Client: My target is an HSP20 family protein from bacteria: MNYIKIRFGSGFDHSRSCGRSVSDMFGSVNPMFSLGQRRWNPPMDIYETEDEIIILAEIAGVEKENLEIEISHKAIRIHGTRNCNIAMENTTYRLAEIFYGCFERVLFLPTTIDTEKVNASYSNGFLEIHLSKQNHTGIHKVEIQSD

My starting minibinder is: PNEEDYLEFLTWVIAMKLGMSEKEVERRLRRVFKRLEGNKDFRRAIKTEIDAYAVLEKFRDPFILEGLDVFNQ

Predicted complex (target, then binder):
């Protein structure tokens, strides 16, 4: 497979989701909350310009250590985990609308891209990925540039 | 996208998630796609839809769903 991987960092991974224990799986008196905490779908936009494909993903609260991007010439896989940082000891939910847990999106790109010309940034809760369209003959430029 | 794009991506992801060889995963996926190739909606979806999981979840093949960890959807 011709994929590149982008990881923003490597950090401590103590937990993957809020619903990670066996008792949480079996003892869920709040089925809608339990199901929503295991997997979620972040909103994403794909923009196409003449030279680029731009992907914008709203993933606020995901730490860089829990975010991974895999890019081929035809597809992108964005996956990670959003952890709840609130200590649940002595805590009562009064409203629970935020989804936590694992997310994974795979999107096919509208055109072929050059996997050696990729820029990704993550700030203010948005992941922004710029993919250059493949428009080179490939005669002279075989060098890989680091981001 | 096309059928080979789906096969390439799914082979890689499912092999990684289930700890299977890519060769074995590809072999199983080709049988699934052969079973679904008579479905006009499936053939149209794999050519037009950009969200891979939305397509695959719609047709709900047990091997694909297990490999993508999309249970109870």
């Amino acid at each position: 497979m011709n994929y590149i991987k982008i990881r923003f960092g490597s950090g401590f991974d103590h937990s993957r989701s809020c619903g990670r224990s066996v008792s949480d799986m079996f003892g869920s008196v709040n089925p809608m909350f339990s199901l929503g905490q295991r997997r979620w779908n972040p909103p994403m936009d794909i923009y196409e310009t003449e030279d680029e494909i731009i992907i914008l993903a709203e993933i606020a609260g995901v730490e860089k250590e829990n975010l991974e991007i895999e890019i081929s010439h035809k597809a992108i896989r964005i996956h990670g985990t959003r952890n709840c940082n609130i200590a649940m000891e002595n805590t009562t939910y009064r409203l629970a609308e935020i989804f936590y847990g694992c997310f994974e999106r795979v999107l096919f790109l509208p055109t072929t891209i050059d996997t050696e010309k990729v820029n990704a940034s993550y700030s203010n809760g948005f992941l922004e990925i710029h993919l250059s369209k493949q428009n080179h003959t490939g005669i002279h430029k075989v060098e890989i540039q680091s981001d | 996208p096309n059928e080979e794009d789906y096969l390439e991506f799914l082979t890689w992801v499912i092999a990684m998630k289930l700890g299977m060889s890519e060769k074995e995963v590809e072999r199983r996926l080709r049988r699934v796609f052969k079973r679904l190739e008579g479905n006009k909606d499936f053939r149209r979806a794999i050519k037009t839809e950009i969200d891979a999981y939305a397509v695959l979840e719609k047709f709900r093949d047990p091997f694909i769903l297990e490999g993508l960890d999309v249970f109870n959807q």

Consultant: Every structure and effect on binding I describe is computed, not measured.

Client: The first variant has Y6L and E49K. Binder Tyr6, in helix 1, rests against target Phe108, which the binder's loop residue Glu49 only grazes. Do these mutations reduce predicted affinity?

Consultant: Yes, affinity seems to decrease, so the starting design remains the parent. No reliable bound arrangement emerges. Losing an aromatic contact may matter, but either mutation could be responsible.

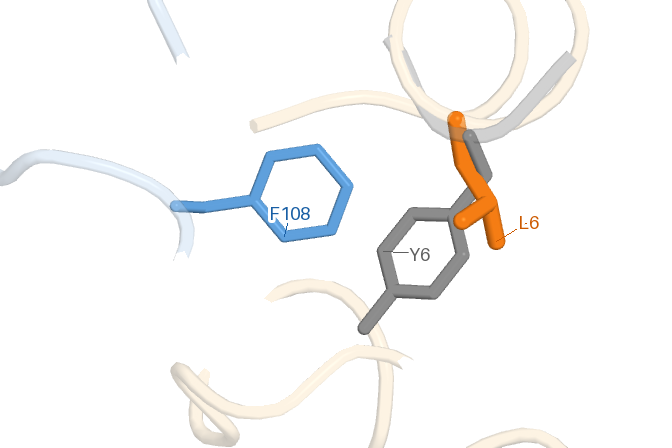
Y6L near target Phe108, overlaid on the parent's pose, with the old side chain gray, the new one orange and target residues blue. These views use one predicted model apiece and draw its polar contacts as dashes; the text counts only contacts that most of the models share.

Client: Binder Arg27, in helix 2, has no consistent target contact. Is R27K worth synthesizing for tighter binding?

Consultant: Probably not; predicted binding looks unchanged, and the parent stays. The binder shifts, bringing its Met16 against target Glu70 while its Asp69 loses a salt bridge to target Arg39. Those changes may offset each other.

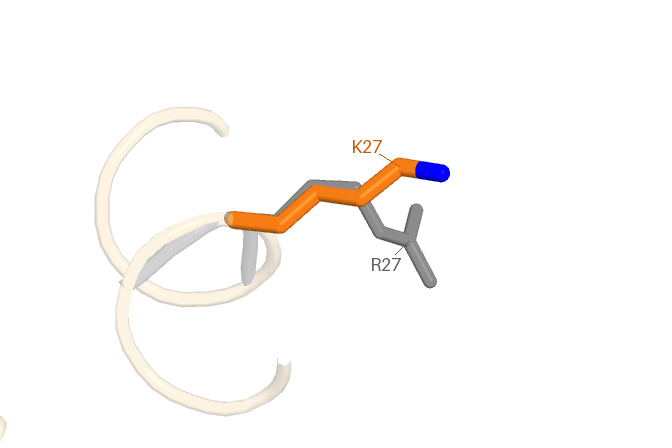
R27K, with the parent overlaid on the new pose and no target residue near enough to draw.

Client: Y6N replaces the binder ring lying against target Phe108. Is this variant a stronger binder?

Consultant: No, it's predicted to be weaker and is dropped. Its placement is uncertain. Since Tyr6 alone changes, I infer that a small polar amide cannot replace its aromatic packing.

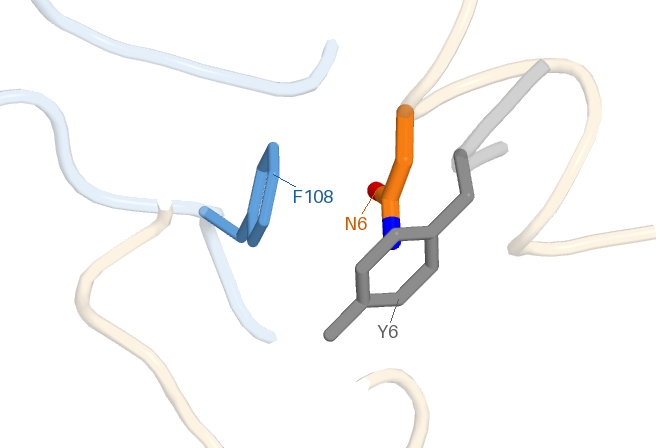
Y6N beside target Phe108.

Client: Next come Y53L and Q73F. Binder Tyr53, in helix 4, touches target Glu104 and Val106 and hydrogen-bonds to that glutamate. The binder's terminal Gln73 brushes target Arg39. Does this pair reduce affinity?

Consultant: No, predicted affinity increases greatly, making this the parent. Leu53 keeps both packing partners without the hydrogen bond, while Phe73 finds no regular partner. The binder repositions: its Val13 meets target Val106, its Met16 meets target Arg77, and its Glu22 hydrogen-bonds to the backbone of target Met1. Target Arg39 loses both its salt bridge with binder Asp69 and its unfavorable proximity to binder Lys17. A smaller residue at 53 may let helix 1 settle closer, though neither mutation is tested alone.

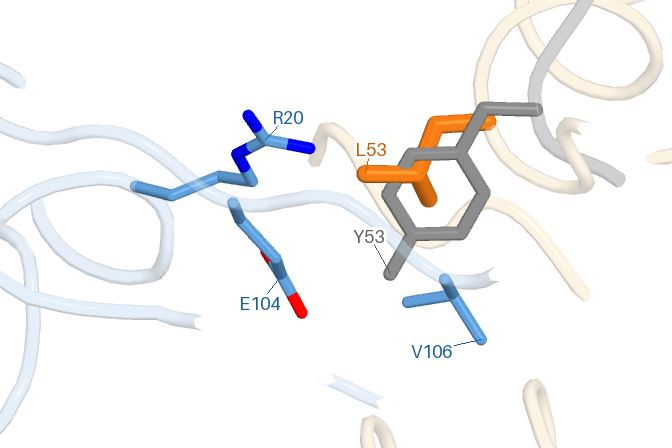
Y53L among target Arg20, Glu104 and Val106.

Client: Binder Pro1 touches target Phe108, while binder Pro62, in helix 4, makes no lasting contact. Is P1Q with P62E worth synthesizing?

Consultant: Yes, likely worth it: predicted binding improves, and both carry forward. Gln1 still touches Phe108, Glu62 stays unengaged, and binder Asp5 loses its salt bridge to target Lys74. These contacts don't explain the gain, though removing a proline might help the helix.

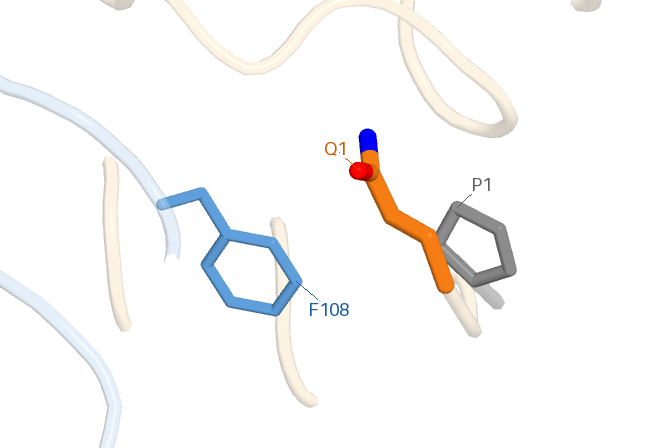
P1Q beside target Phe108.

Client: In the binder's loop, Ile50 packs against target Phe108 and shares a backbone hydrogen bond with it. Binder Asp51 forms a salt bridge with target Arg105 and touches target Leu107. Does I50W with D51Y make a stronger binder?

Consultant: No, it's predicted to be far weaker, and neither is kept. No convincing complex forms. Two bulky rings may crowd the backbone pairing, and tyrosine lacks the charge that complements Arg105.

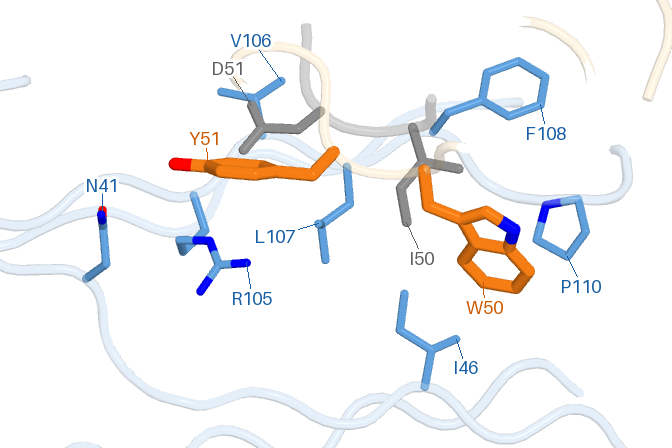
I50W and D51Y with target residues including Ile46, Arg105, Leu107 and Phe108.

Client: Binder Phe9, in helix 1, nestles against target Ala75, Val106, Leu107 and Phe108. Does F9Y reduce affinity?

Consultant: Yes, predicted affinity falls sharply, so the parent stands. Tyr9 touches only target Lys74 and Phe108, and binder Asp5 leaves Phe108. The added hydroxyl probably fits poorly in this nonpolar patch, where it needs both room and a hydrogen-bond partner.

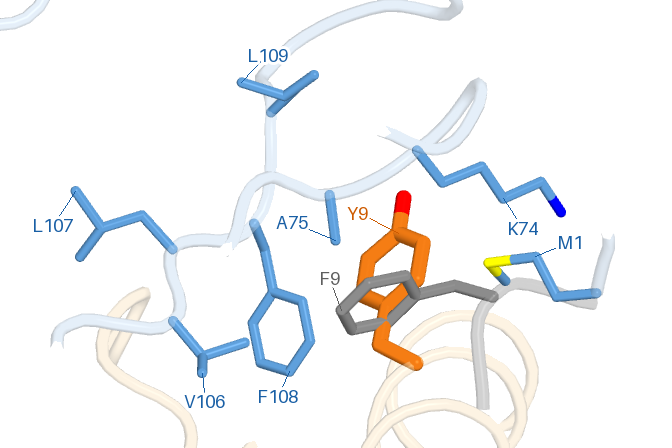
F9Y with target residues including Lys74, Ala75, Val106 and Phe108.

Client: Binder Glu49 has no stable target partner in this parent. Is E49S worth making for tighter binding?

Consultant: Probably not; computed binding looks unchanged, so Glu49 stays. Ser49 is also unengaged, which may explain the tolerance. Binder Asp5 regains its salt bridge with target Lys74 without evident benefit.

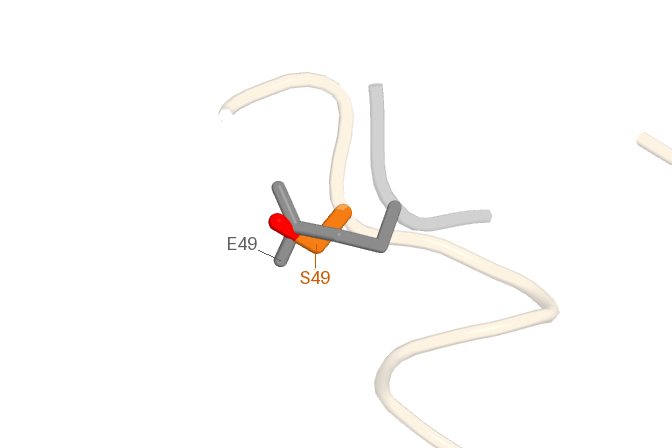
E49S, with no target residue close enough to show.

Client: Binder Ala52, in helix 4, sits against target Val106, and their backbones hydrogen-bond. Is the A52V variant a stronger binder?

Consultant: No, it's modelled as much weaker and is set aside. Val52 keeps both interactions, so the contacts don't explain the loss. Perhaps a branched side chain is awkward where the backbones approach so closely.

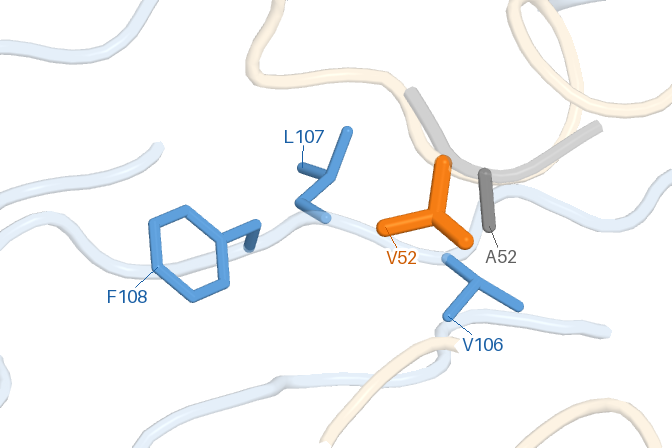
A52V beside target Val106, Leu107 and Phe108.

Client: I50M alters the binder residue that meets target Phe108 through both packing and a backbone hydrogen bond. Does it reduce affinity?

Consultant: No, predicted affinity seems steady, and the parent is retained. Met50 preserves the hydrogen bond but packs against target Ile46 instead. One hydrophobic contact may substitute for another.

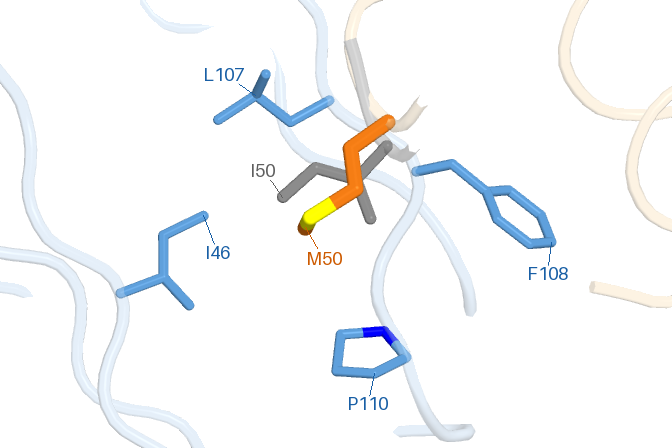
I50M among target Ile46, Leu107, Phe108 and Pro110.

Client: Binder Lys17, in helix 1, forms a salt bridge with target Glu104, and binder Ala52 pairs with target Val106. Is K17M with A52L worth synthesizing?

Consultant: No, it's expected to bind far worse, so both are dropped. Met17 touches Glu104 without the charge pairing. Leu52 keeps its Val106 interactions and reaches target Phe108. Binder Phe9 trades target Val106 and Leu107 for Met1 and Lys74, and binder Asp5 again pairs with Lys74. Leucine may be displacing Phe9, but the lost Lys17 bridge could also contribute.

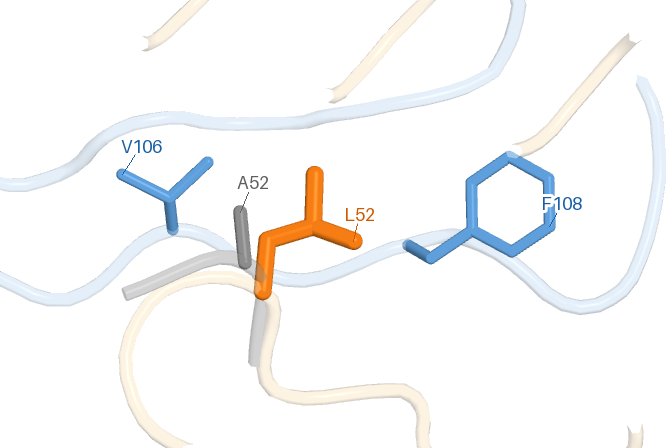
A52L beside target Val106 and Phe108.

Client: Binder Ile50 leans on target Phe108, while binder Phe73 lacks a consistent partner. Does I50L with F73Q give a stronger binder?

Consultant: No, it's predicted to bind about as well, leaving the parent in place. Leu50 keeps the packing and backbone bond, Gln73 stays free, and binder Asp5 bridges to target Lys74. This hints that Y53L drove the earlier gain, although I50L could mask a cost of reverting position 73.

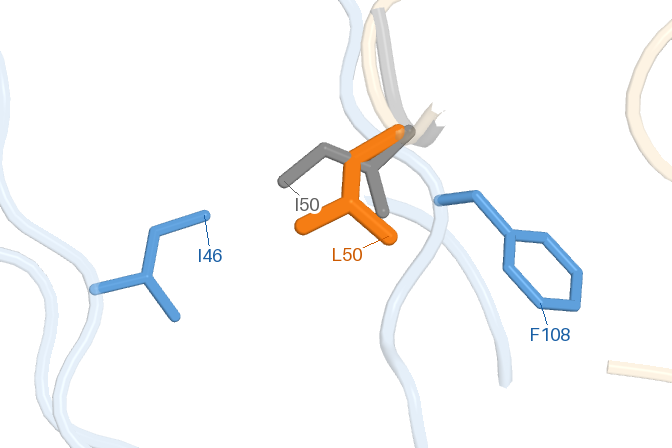
I50L near target Ile46 and Phe108.

Client: A52N puts an amide where the binder's alanine meets target Val106. Does it reduce affinity?

Consultant: Yes, computed affinity drops steeply, and Ala52 stays. The binder cannot be placed reliably. Since both nonpolar valine and polar asparagine fare badly, size looks like the shared problem.

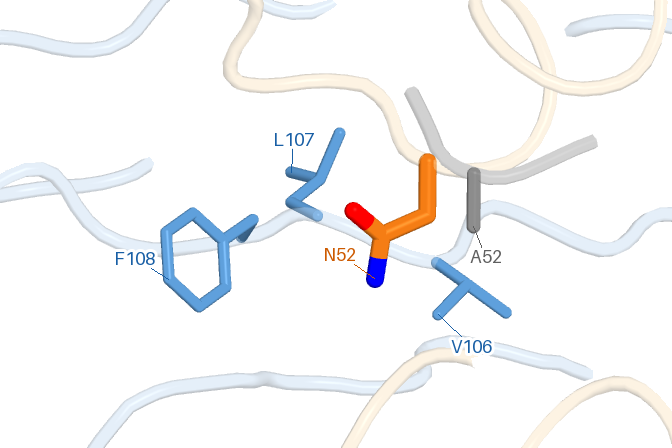
A52N beside target Val106, Leu107 and Phe108.

Client: Binder Lys17 pairs with target Glu104, while the binder's loop residue Met20 has no persistent contact. Is K17D with M20E worth synthesizing?

Consultant: No, it's predicted to bind worse and isn't kept. Asp17 makes a hydrogen bond involving backbone with target Arg20 but brings negative charge near Glu104, while Glu20 stays unengaged. Repulsion replacing attraction is plausible, though the two mutations aren't separated.

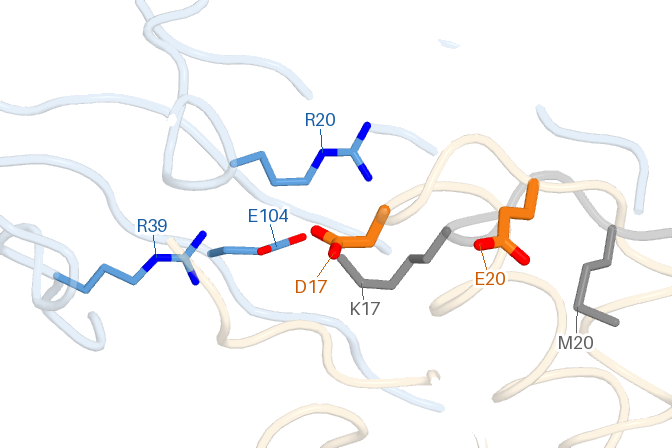
K17D and M20E with target Arg20, Arg39 and Glu104.

Client: Binder Glu8, in helix 1, touches target Met1, and binder Ala52 adjoins target Val106. Is the variant with E8M and A52R a stronger binder?

Consultant: No, it's far weaker in the prediction and is discarded. No dependable docking emerges. Arginine's bulk fits the suspected crowding at 52, although E8M may contribute.

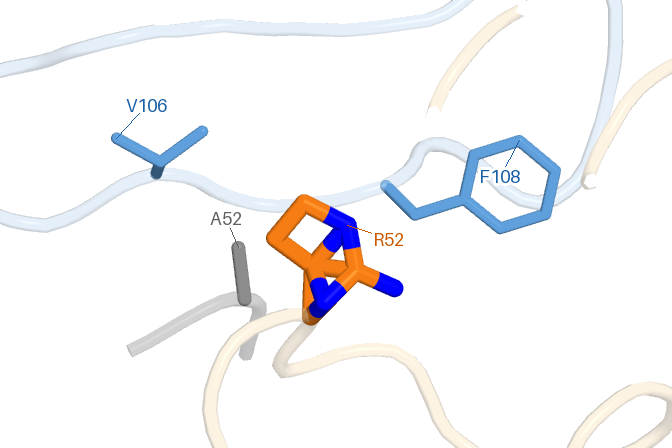
A52R near target Val106 and Phe108.

Client: Binder Ile50 holds target Phe108, and binder Asp51 meets target Arg105 and Leu107. Do I50H and D51N together reduce affinity?

Consultant: Yes, modelled affinity decreases greatly, so the parent stays. The bound geometry is unresolved. Histidine is more polar than the residues tolerated at 50, and asparagine cannot form the salt bridge, so either might undermine this loop.

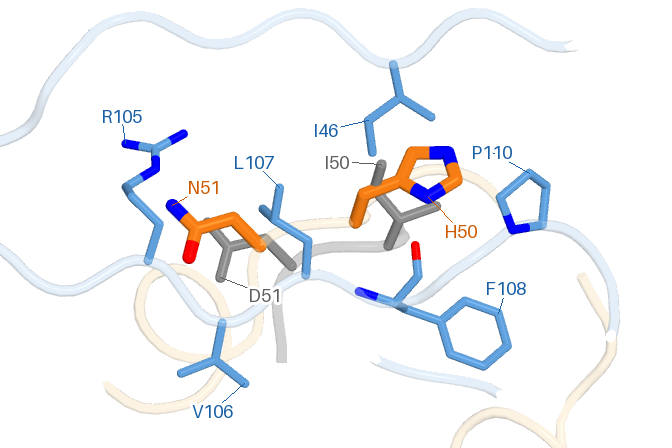
I50H and D51N with target residues including Ile46, Arg105, Leu107 and Phe108.

Client: F9V replaces the binder ring contacting target Ala75, Val106, Leu107 and Phe108. Is it worth synthesizing for tighter binding?

Consultant: Yes, likely worth it: predicted binding improves greatly, and this becomes the parent. Val9 retains only Ala75 and Phe108, while binder Asp5 and Glu8 both form salt bridges with target Lys74. A compact nonpolar residue may seat helix 1 better than either phenylalanine or tyrosine.

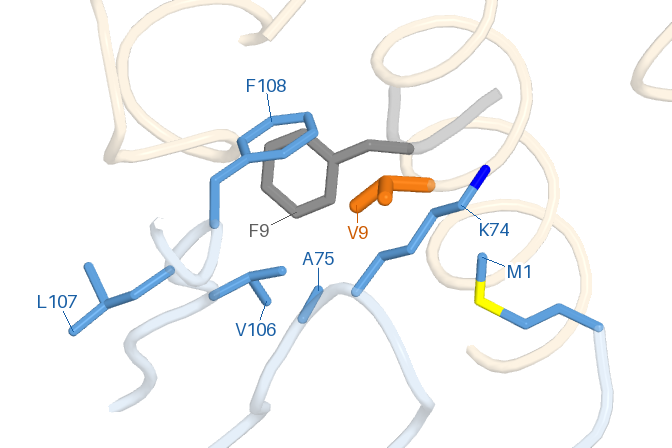
F9V with target residues including Lys74, Ala75, Val106 and Phe108.

Client: Binder Lys17 now packs and pairs with target Glu104 but lies near the positive target Arg77. Binder Glu22, in helix 2, hydrogen-bonds to target Met1's backbone. Does K17Y with E22V make a stronger binder?

Consultant: No, it's predicted to be much weaker, and neither is adopted. Tyr17 touches and hydrogen-bonds to Glu104, but Val22 has no regular partner. Binder Met16 loses target Glu70, and binder Phe73 loses a contact it makes with target Arg39 in this parent. Giving up the salt bridge, the Met1 bond or both probably matters.

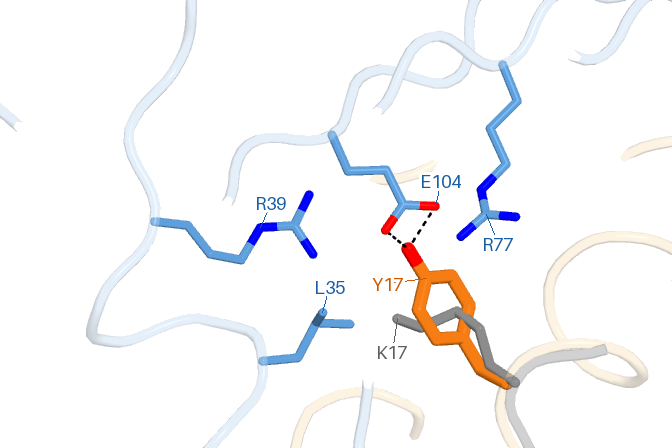
K17Y with target Leu35, Arg39, Arg77 and Glu104, the parent overlaid on the new pose.

Client: Which design comes out best overall?

Consultant: The one carrying P1Q, F9V, Y53L, P62E and Q73F, with a confidently modelled interface and far better predicted binding than the start: QNEEDYLEVLTWVIAMKLGMSEKEVERRLRRVFKRLEGNKDFRRAIKTEIDALAVLEKFRDEFILEGLDVFNF

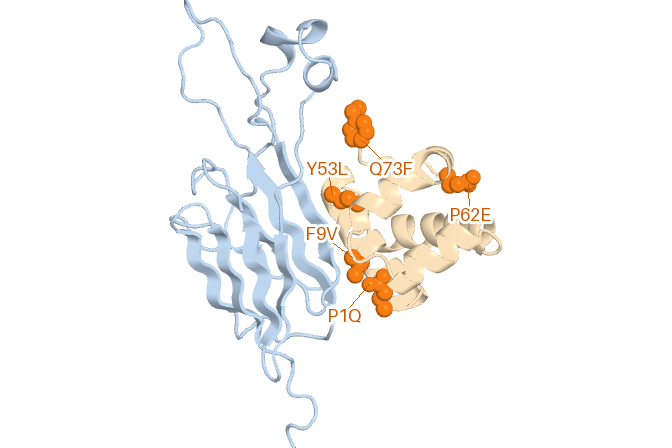
The final complex, with the target pale blue, the binder pale orange and side chains that differ from the start as orange spheres.

Client: What does this target want from a binder?

Consultant: The predictions favor backbone pairing from binder positions 50 and 52 to the target strand bearing Val106 and Phe108. Position 50 accepts isoleucine, leucine or methionine, while 52 prefers alanine to every larger residue tried. Binder Asp51 complements target Arg105, and binder Leu53 appears to suit target Glu104 and Val106, though neither position is changed alone.

On helix 1, they favor aromatic Tyr6 and compact, nonpolar Val9 against target Phe108. Binder Trp12, Val13 and Met16 add packing but are never varied. Around this core, acidic binder residues at 5 and 8 face target Lys74, and a positive residue at 17 faces target Glu104.

The predictions argue against enlarging 52, tyrosine at 9 and asparagine at 6, and, less directly, against removing the charges at 17 and 51. Close fit appears to matter more here than side-chain bulk.